# Designing a nanobody against a fungal ketoreductase domain protein

The target is a ketoreductase (KR) domain-containing protein from the Eurotiomycetidae fungi, and the sequence used may be just one domain of it. The site spans a helical face, a neighboring strand and nearby loops. The binder is a nanobody, numbered sequentially along its chain rather than by an antibody scheme.

Target sequence: MGGTEDGRKSVLITGCSPGGIGNSLAREFHRNGLRVFATARDAKTIEDLASIGVETLSLTVDDEKSVRQCFEDIKGKLGEKGLDYLVNNA

Starting nanobody: EVQLVESGGGQVETGGSLRLSCQASGSTFSKYIMAWFRQRPGKEREFVATISEKGDTTTYGSSVKGRFTISRDNAKSTVYLQMNSLKPEDTAVYYCYALSRFSQSWGQGTQVTVSS

The predicted pose of the binder on its target:
Amino acid sequence: MGGTEDGRKSVLITGCSPGGIGNSLAREFHRNGLRVFATARDAKTIEDLASIGVETLSLTVDDEKSVRQCFEDIKGKLGEKGLDYLVNNA
Amino acid sequence: EVQLVESGGGQVETGGSLRLSCQASGSTFSKYIMAWFRQRPGKEREFVATISEKGDTTTYGSSVKGRFTISRDNAKSTVYLQMNSLKPEDTAVYYCYALSRFSQSWGQGTQVTVSS
Repeated sequence: MGGTEDGRKSVLITGCSPGGIGNSLAREFHRNGLRVFATARDAKTIEDLASIGVETLSLTVDDEKSVRQCFEDIKGKLGEKGLDYLVNNA
Repeated sequence: EVQLVESGGGQVETGGSLRLSCQASGSTFSKYIMAWFRQRPGKEREFVATISEKGDTTTYGSSVKGRFTISRDNAKSTVYLQMNSLKPEDTAVYYCYALSRFSQSWGQGTQVTVSS
């Protein structure tokens, strides 16, 4: 039962550090009703996104274990719905 | 991958109207969420409007809500931005943006200049 109570389409955005286009996309997709998973190497650097309700995760895109863990975490949150969109910005 | 070409930009007086078009090619258009962004002089790129794949859900940035309308014609692979009641602060390069499952694309932009 790890799914959302609405039918929001989901998006994972990599490279969401403040000042970059990934951060902007995360904010706007969130405001537009998408379920946004925003990542940075250290999620503490994107607390601005977390403060508005964006779901944040740490992801080091060139570390296979980090990538696997991040997708397993997201899979657990989405359940059988799966990820609808990926923005590979990092 | 989808290629996007914006058109319809130009110079218009305050209070005027313009309609921007964005033609998509190279992929199945109906799979894309479409959006418009703009970049005002000296500012970062900011959100203007988005429209769902089927066109049944639209959202707008607060500064354009009630004045701008996004629409799409999937048969023509085109997204539109109708801009009414234009103000000098709407002067910007307007960019078309497309997002599908694993692909995103930006257009090269069209200039809109609103004069006093």

All structures and binding outcomes here are computed, and none is measured in the lab. Each mutant is made from the running best, initially the starting nanobody, and compared with it.

## Isoleucine 33 to valine

The binder's Ile33, in CDR1, packs against target Tyr85. Per the model, changing it to valine probably impairs recognition of the target. No reliable pose emerges, perhaps because valine, one carbon shorter, fits the ring less closely. Ile33 stays.

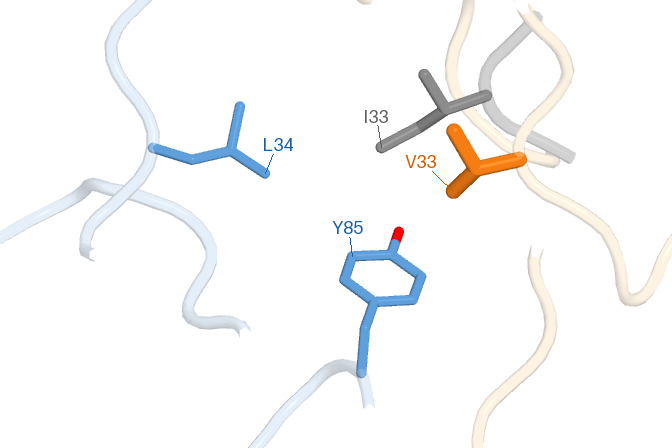
Isoleucine 33 to valine near target Leu34 and Tyr85, with the old side chain gray, the new one orange and target residues blue. Only one of the repeated predictions is pictured each time, with dashes for its possible hydrogen bonds; the description keeps to bonds found in a majority of the models.

## Leucine 99 to proline

The binder's Leu99, in CDR3, sits against a hydrophobic patch of target Phe29, Tyr85 and Val87. Proline at this interface position is predicted to disfavor binding, and the model cannot place the mutant with confidence. Proline has less reach and restricts the backbone, either of which could spoil the fit. Leu99 is retained.

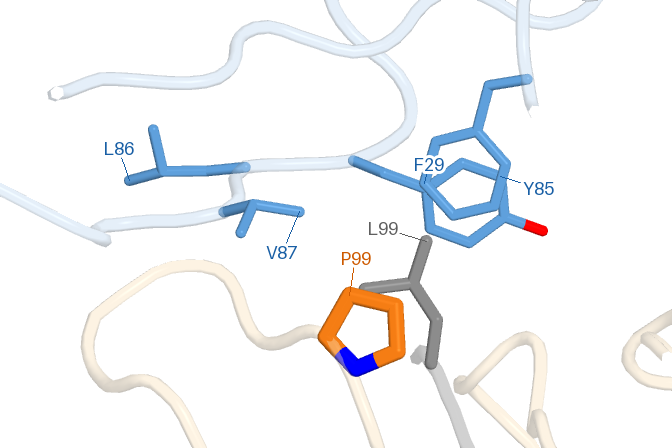
Leucine 99 to proline, with target Phe29, Tyr85, Leu86 and Val87.

## Glutamate 53 to aspartate and tyrosine 97 to alanine

In the binder's CDR2, Glu53 forms a salt bridge with target Lys9 and a hydrogen bond to Tyr85. Its CDR3 residue Tyr97 rests on target Leu25 and Phe29. At a glance, the pair seems to hurt predicted binding, and it is dropped. The pose is uncertain. A shorter acid or a missing ring could each be responsible.

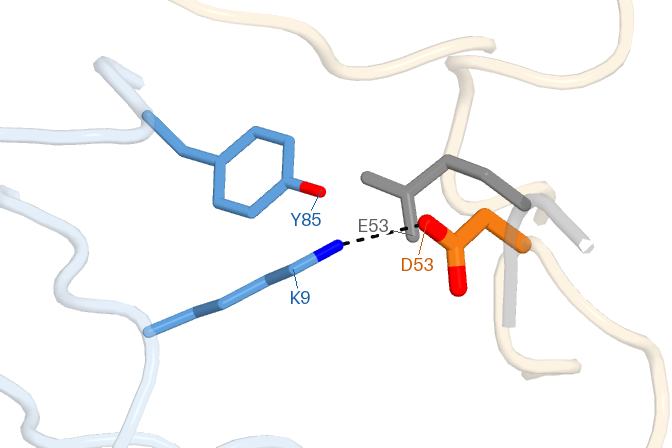
Glutamate 53 to aspartate, with target Lys9 and Tyr85.

## Serine 100 to histidine

The binder's Ser100, in CDR3, only grazes target Tyr85. According to the model, histidine probably enhances recognition greatly, and this mutant becomes the running best.

His100 itself still makes little contact. However, binder Phe102, already against target Leu86, now also packs on Leu83 and Tyr85, while binder Thr59 loses its packing on target Asn32. The benefit may therefore be indirect, through the way CDR3 settles along the strand.

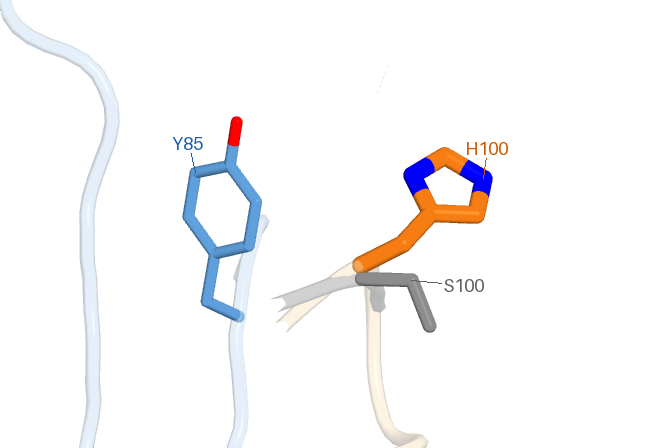
Serine 100 to histidine, with target Tyr85.

## Phenylalanine 102 to tyrosine

The binder's Phe102 lies across target Leu83, Tyr85 and Leu86. Tyrosine in this part of CDR3 has a roughly neutral influence on computed binding. It keeps the packing and adds a hydrogen bond to the Leu83 backbone, which may only repay the cost of taking the hydroxyl out of water. The running best keeps Phe102.

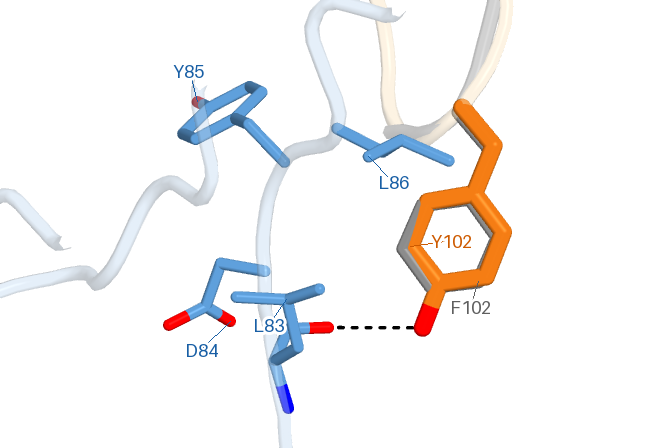
Phenylalanine 102 to tyrosine, with target Leu83, Asp84, Tyr85 and Leu86.

## Leucine 99 to methionine

Binder Leu99 still contacts target Phe29, Tyr85 and Val87. In the prediction, methionine seems to hurt binding badly, and it is discarded. No dependable pose is found. Methionine is hydrophobic but unbranched and flexible, so the patch appears to need leucine's shape as well as its nonpolar character.

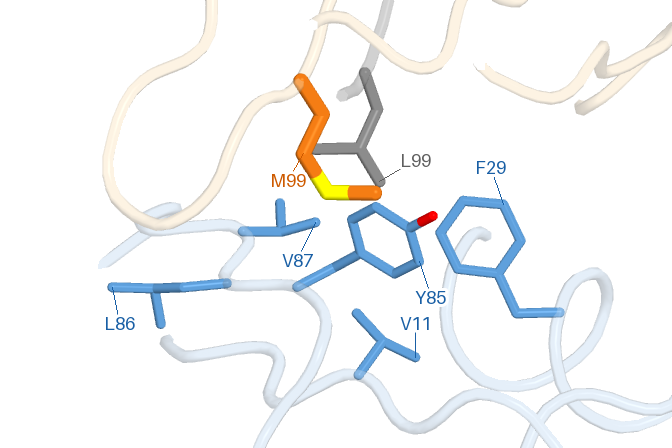
Leucine 99 to methionine, with target Val11, Phe29, Tyr85, Leu86 and Val87.

## Methionine 34 to leucine

The binder's Met34, in CDR1, has no consistent contact with the target. Per the model, leucine probably enhances recognition, and it joins the running best. Leu34 makes no steady contact either, so contacts do not explain the gain. This position usually faces a nanobody's core, where leucine might steady the loop carrying Ile33.

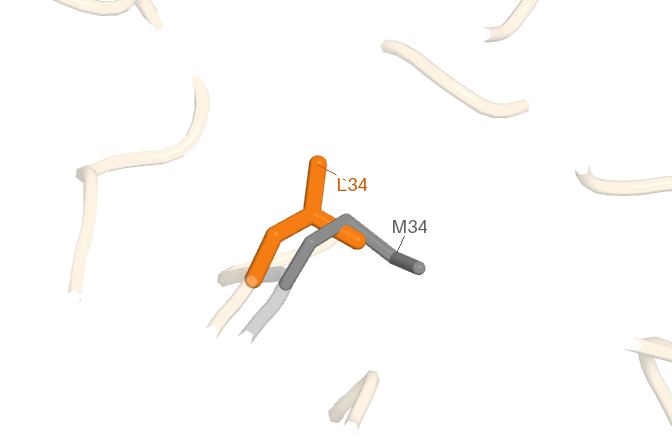
Methionine 34 to leucine, with no target residue close enough to be drawn.

## Threonine 57 to tyrosine

The binder's Thr57, in CDR2, packs against target Asn32. Tyrosine here is predicted to have little influence on binding. The ring packs on the same asparagine, suggesting room for bulk but no reward for it. The change is not carried forward.

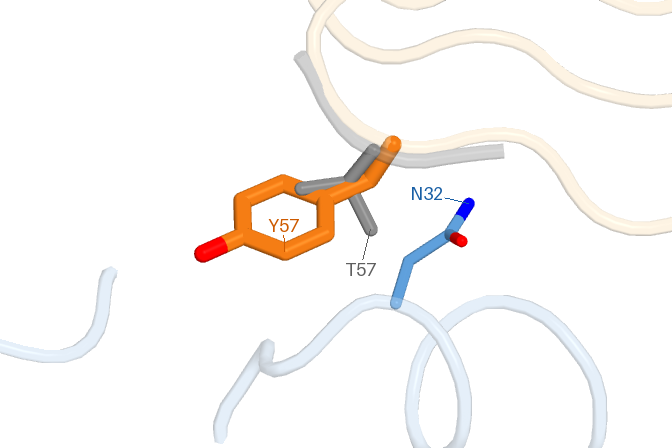
Threonine 57 to tyrosine, with target Asn32.

## Arginine 101 to lysine

The binder's Arg101, in CDR3, hydrogen-bonds to the backbone of target Leu83 and Asp84, packs on Asp84, and forms a backbone-to-backbone hydrogen bond with Leu86. Lysine looks about neutral for modelled binding, so Arg101 remains. Only the bond to Leu86 survives, which suggests that the main chain matters more here than the arginine's side-chain contacts.

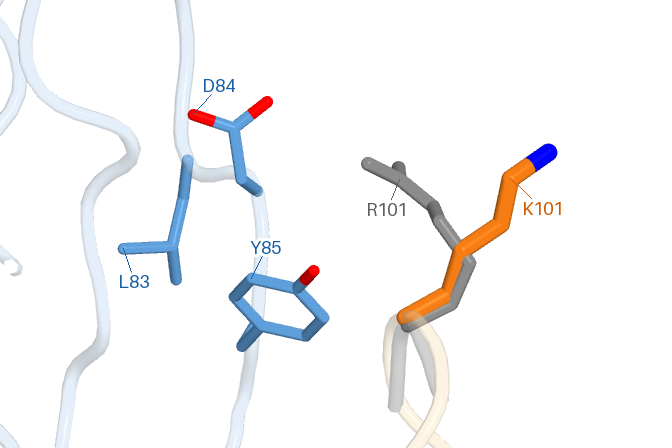
Arginine 101 to lysine, with target Leu83, Asp84 and Tyr85.

## Threonine 59 to glycine and leucine 99 to glutamine

In the running best, CDR2's Thr59 hydrogen-bonds to target Glu28 and packs on Arg31 and Asn32, while Leu99 covers the hydrophobic patch. The model indicates that the two changes probably impair recognition severely, and neither is kept. No convincing pose results. Glycine removes a side chain and glutamine brings a polar amide to a nonpolar surface, but their effects cannot be separated.

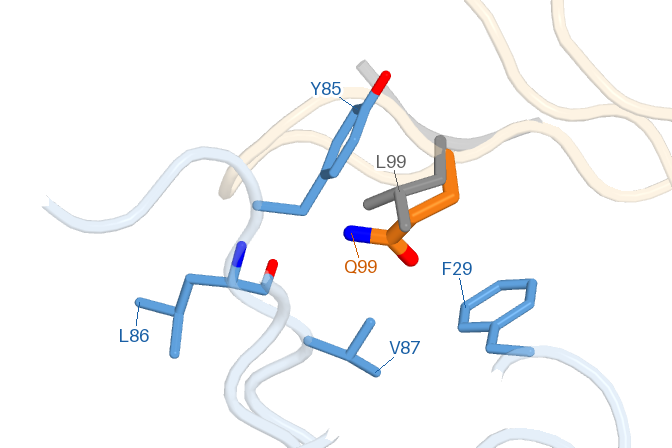
Leucine 99 to glutamine, overlaid on the earlier design's pose, with target Phe29, Tyr85, Leu86 and Val87.

## Isoleucine 33 to histidine and glutamate 53 to lysine

Binder Ile33 now touches target Phe29 and Tyr85, and binder Glu53 bonds with Lys9 and Tyr85. Together, these interface changes strongly disfavor predicted binding and are set aside. The model finds no trustworthy pose. Lysine would face the like charge of target Lys9, and histidine would make a hydrophobic contact more polar. Either could account for the loss.

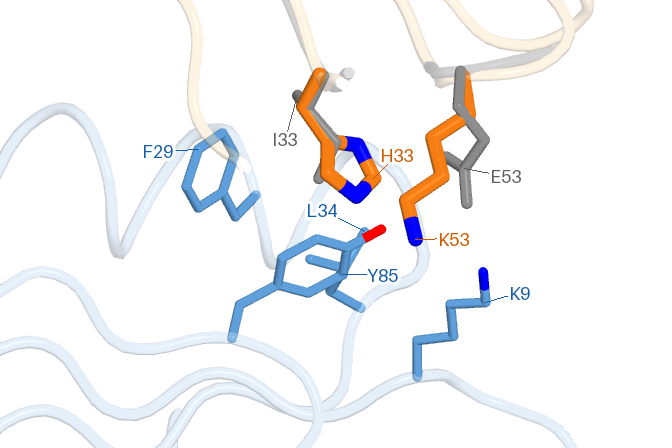
Isoleucine 33 to histidine and glutamate 53 to lysine, overlaid on the earlier design's pose, with target Lys9, Phe29, Leu34 and Tyr85.

## Leucine 99 to phenylalanine

Binder Leu99 occupies the space beside target Phe29, Tyr85 and Val87. Phenylalanine seems to hurt computed binding a great deal, so leucine stays. The mutant has no well-defined pose. A broad, rigid ring may crowd the patch, again pointing to a need for a close match in shape.

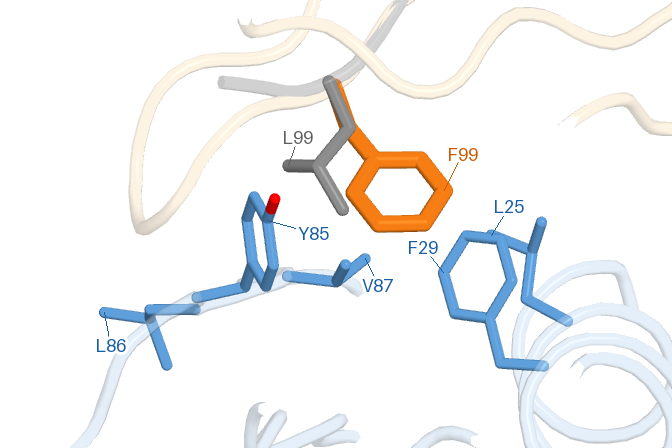
Leucine 99 to phenylalanine, overlaid on the earlier design's pose, with target Leu25, Phe29, Tyr85, Leu86 and Val87.

## Serine 52 to threonine and threonine 57 to serine

In the binder's CDR2, Ser52 just brushes target Asn32, and Thr57 packs against it. Per the model, the exchange probably enhances recognition, and both changes enter the running best.

Thr52 now packs on Asn32, and Ser57 hydrogen-bonds to it. Elsewhere, binder Glu53 loses its hydrogen bond to target Tyr85, and binder Arg101 loses those to the Leu83 and Asp84 backbone. A better fit around the asparagine plausibly outweighs these losses, though neither change can be credited alone.

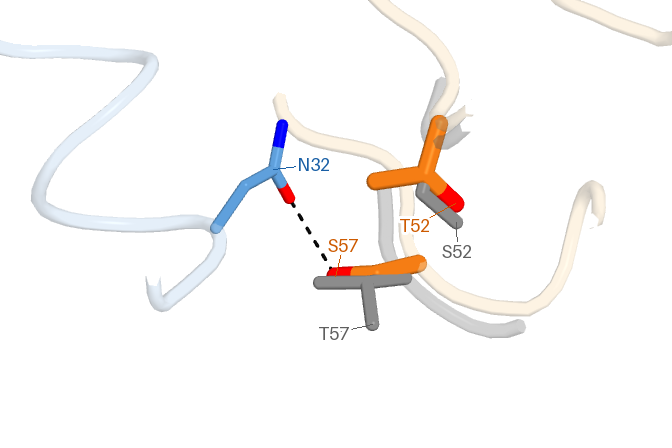
Serine 52 to threonine and threonine 57 to serine, with target Asn32.

## Leucine 99 to phenylalanine and serine 103 to arginine

Binder Leu99 holds its hydrophobic contacts, while Ser103, also in CDR3, lightly touches target Leu86. This pair within the binding loop is predicted to disfavor binding strongly, and it is not adopted. The pose is unreliable. Phe99 alone caused a large drop earlier and could explain this one; arginine evidently does not rescue it.

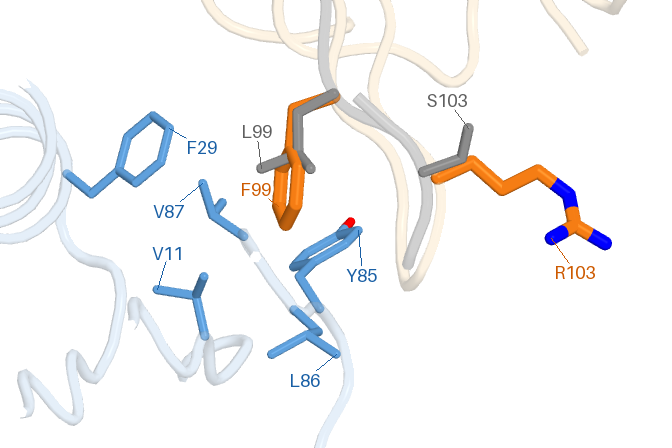
Leucine 99 to phenylalanine and serine 103 to arginine, with target Val11, Phe29, Tyr85, Leu86 and Val87.

## Phenylalanine 102 to tyrosine

With Leu34, Thr52 and Ser57 now in the binder, Phe102 still packs on target Leu83, Tyr85 and Leu86. Tyrosine again seems neutral for predicted binding, and Phe102 is kept. The packing persists and the hydrogen bond to the Leu83 backbone reappears, suggesting that the ring does the useful work.

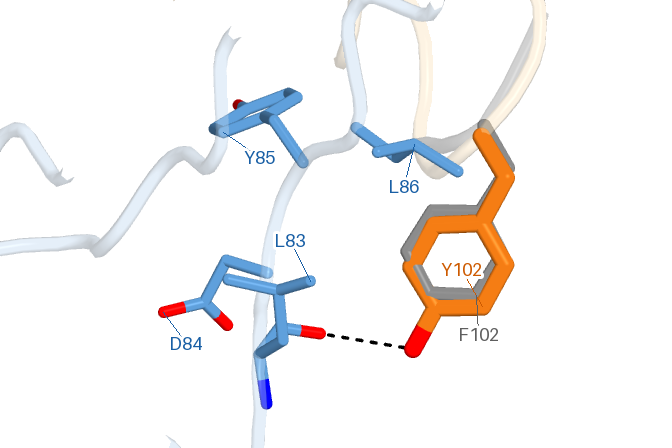
Phenylalanine 102 to tyrosine, with target Leu83, Asp84, Tyr85 and Leu86.

## Tyrosine 97 to leucine

The binder's Tyr97 packs against Leu25 on the target's helix. According to the model, leucine probably impairs recognition severely, so tyrosine stays. No clear pose emerges. Both this mutant and the earlier one containing Ala97 lack the ring, whose reach and flat surface may be needed here.

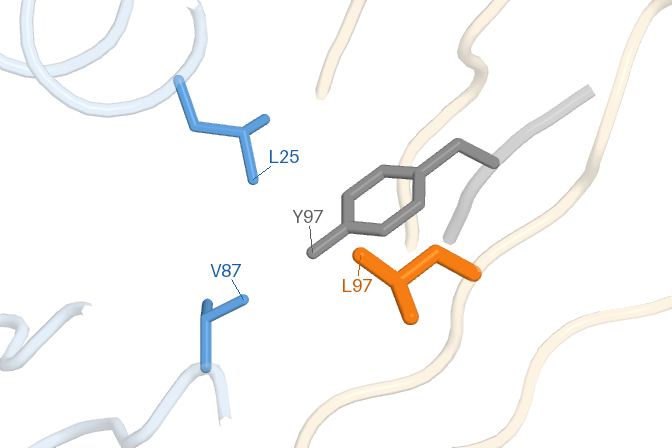
Tyrosine 97 to leucine, with target Leu25 and Val87.

## The overall best design

The overall best carries methionine 34 to leucine, serine 52 to threonine, threonine 57 to serine and serine 100 to histidine. Its predicted binding is far better than the starting nanobody's, and its interface is modelled with confidence.

Final nanobody: EVQLVESGGGQVETGGSLRLSCQASGSTFSKYILAWFRQRPGKEREFVATITEKGDSTTYGSSVKGRFTISRDNAKSTVYLQMNSLKPEDTAVYYCYALHRFSQSWGQGTQVTVSS

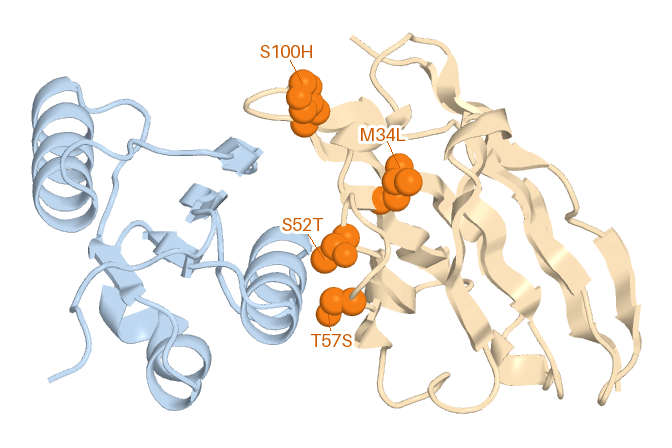
The whole final complex, with the target pale blue, the binder pale orange and side chains that differ from the start as orange spheres.

## What this target wants from a binder

The predictions favor a closely fitted hydrophobic center: binder Leu99 against target Phe29, Tyr85 and Val87, with Ile33 beside it and aromatic Tyr97 on target Leu25. The binder's framework residues Phe37, Arg45, Phe47 and Trp106, never varied here, extend the contact across target Ile21, Leu25 and Glu28.

Along the target's strand, they favor an aromatic ring at binder position 102 and a backbone hydrogen bond from position 101, where arginine and lysine both serve. His100 and Leu34 in the binder appear to help indirectly. At the polar edge, the favored design sets small hydroxyl side chains, Thr52 and Ser57, against target Asn32. It also keeps Thr59 bonded to target Glu28 and acidic Glu53 paired with target Lys9, although neither binder position was changed on its own.

The predictions argue against replacing Leu99, even with another hydrophobic residue, shortening Ile33 or removing the ring of Tyr97. A positive charge facing target Lys9 is probably also best avoided.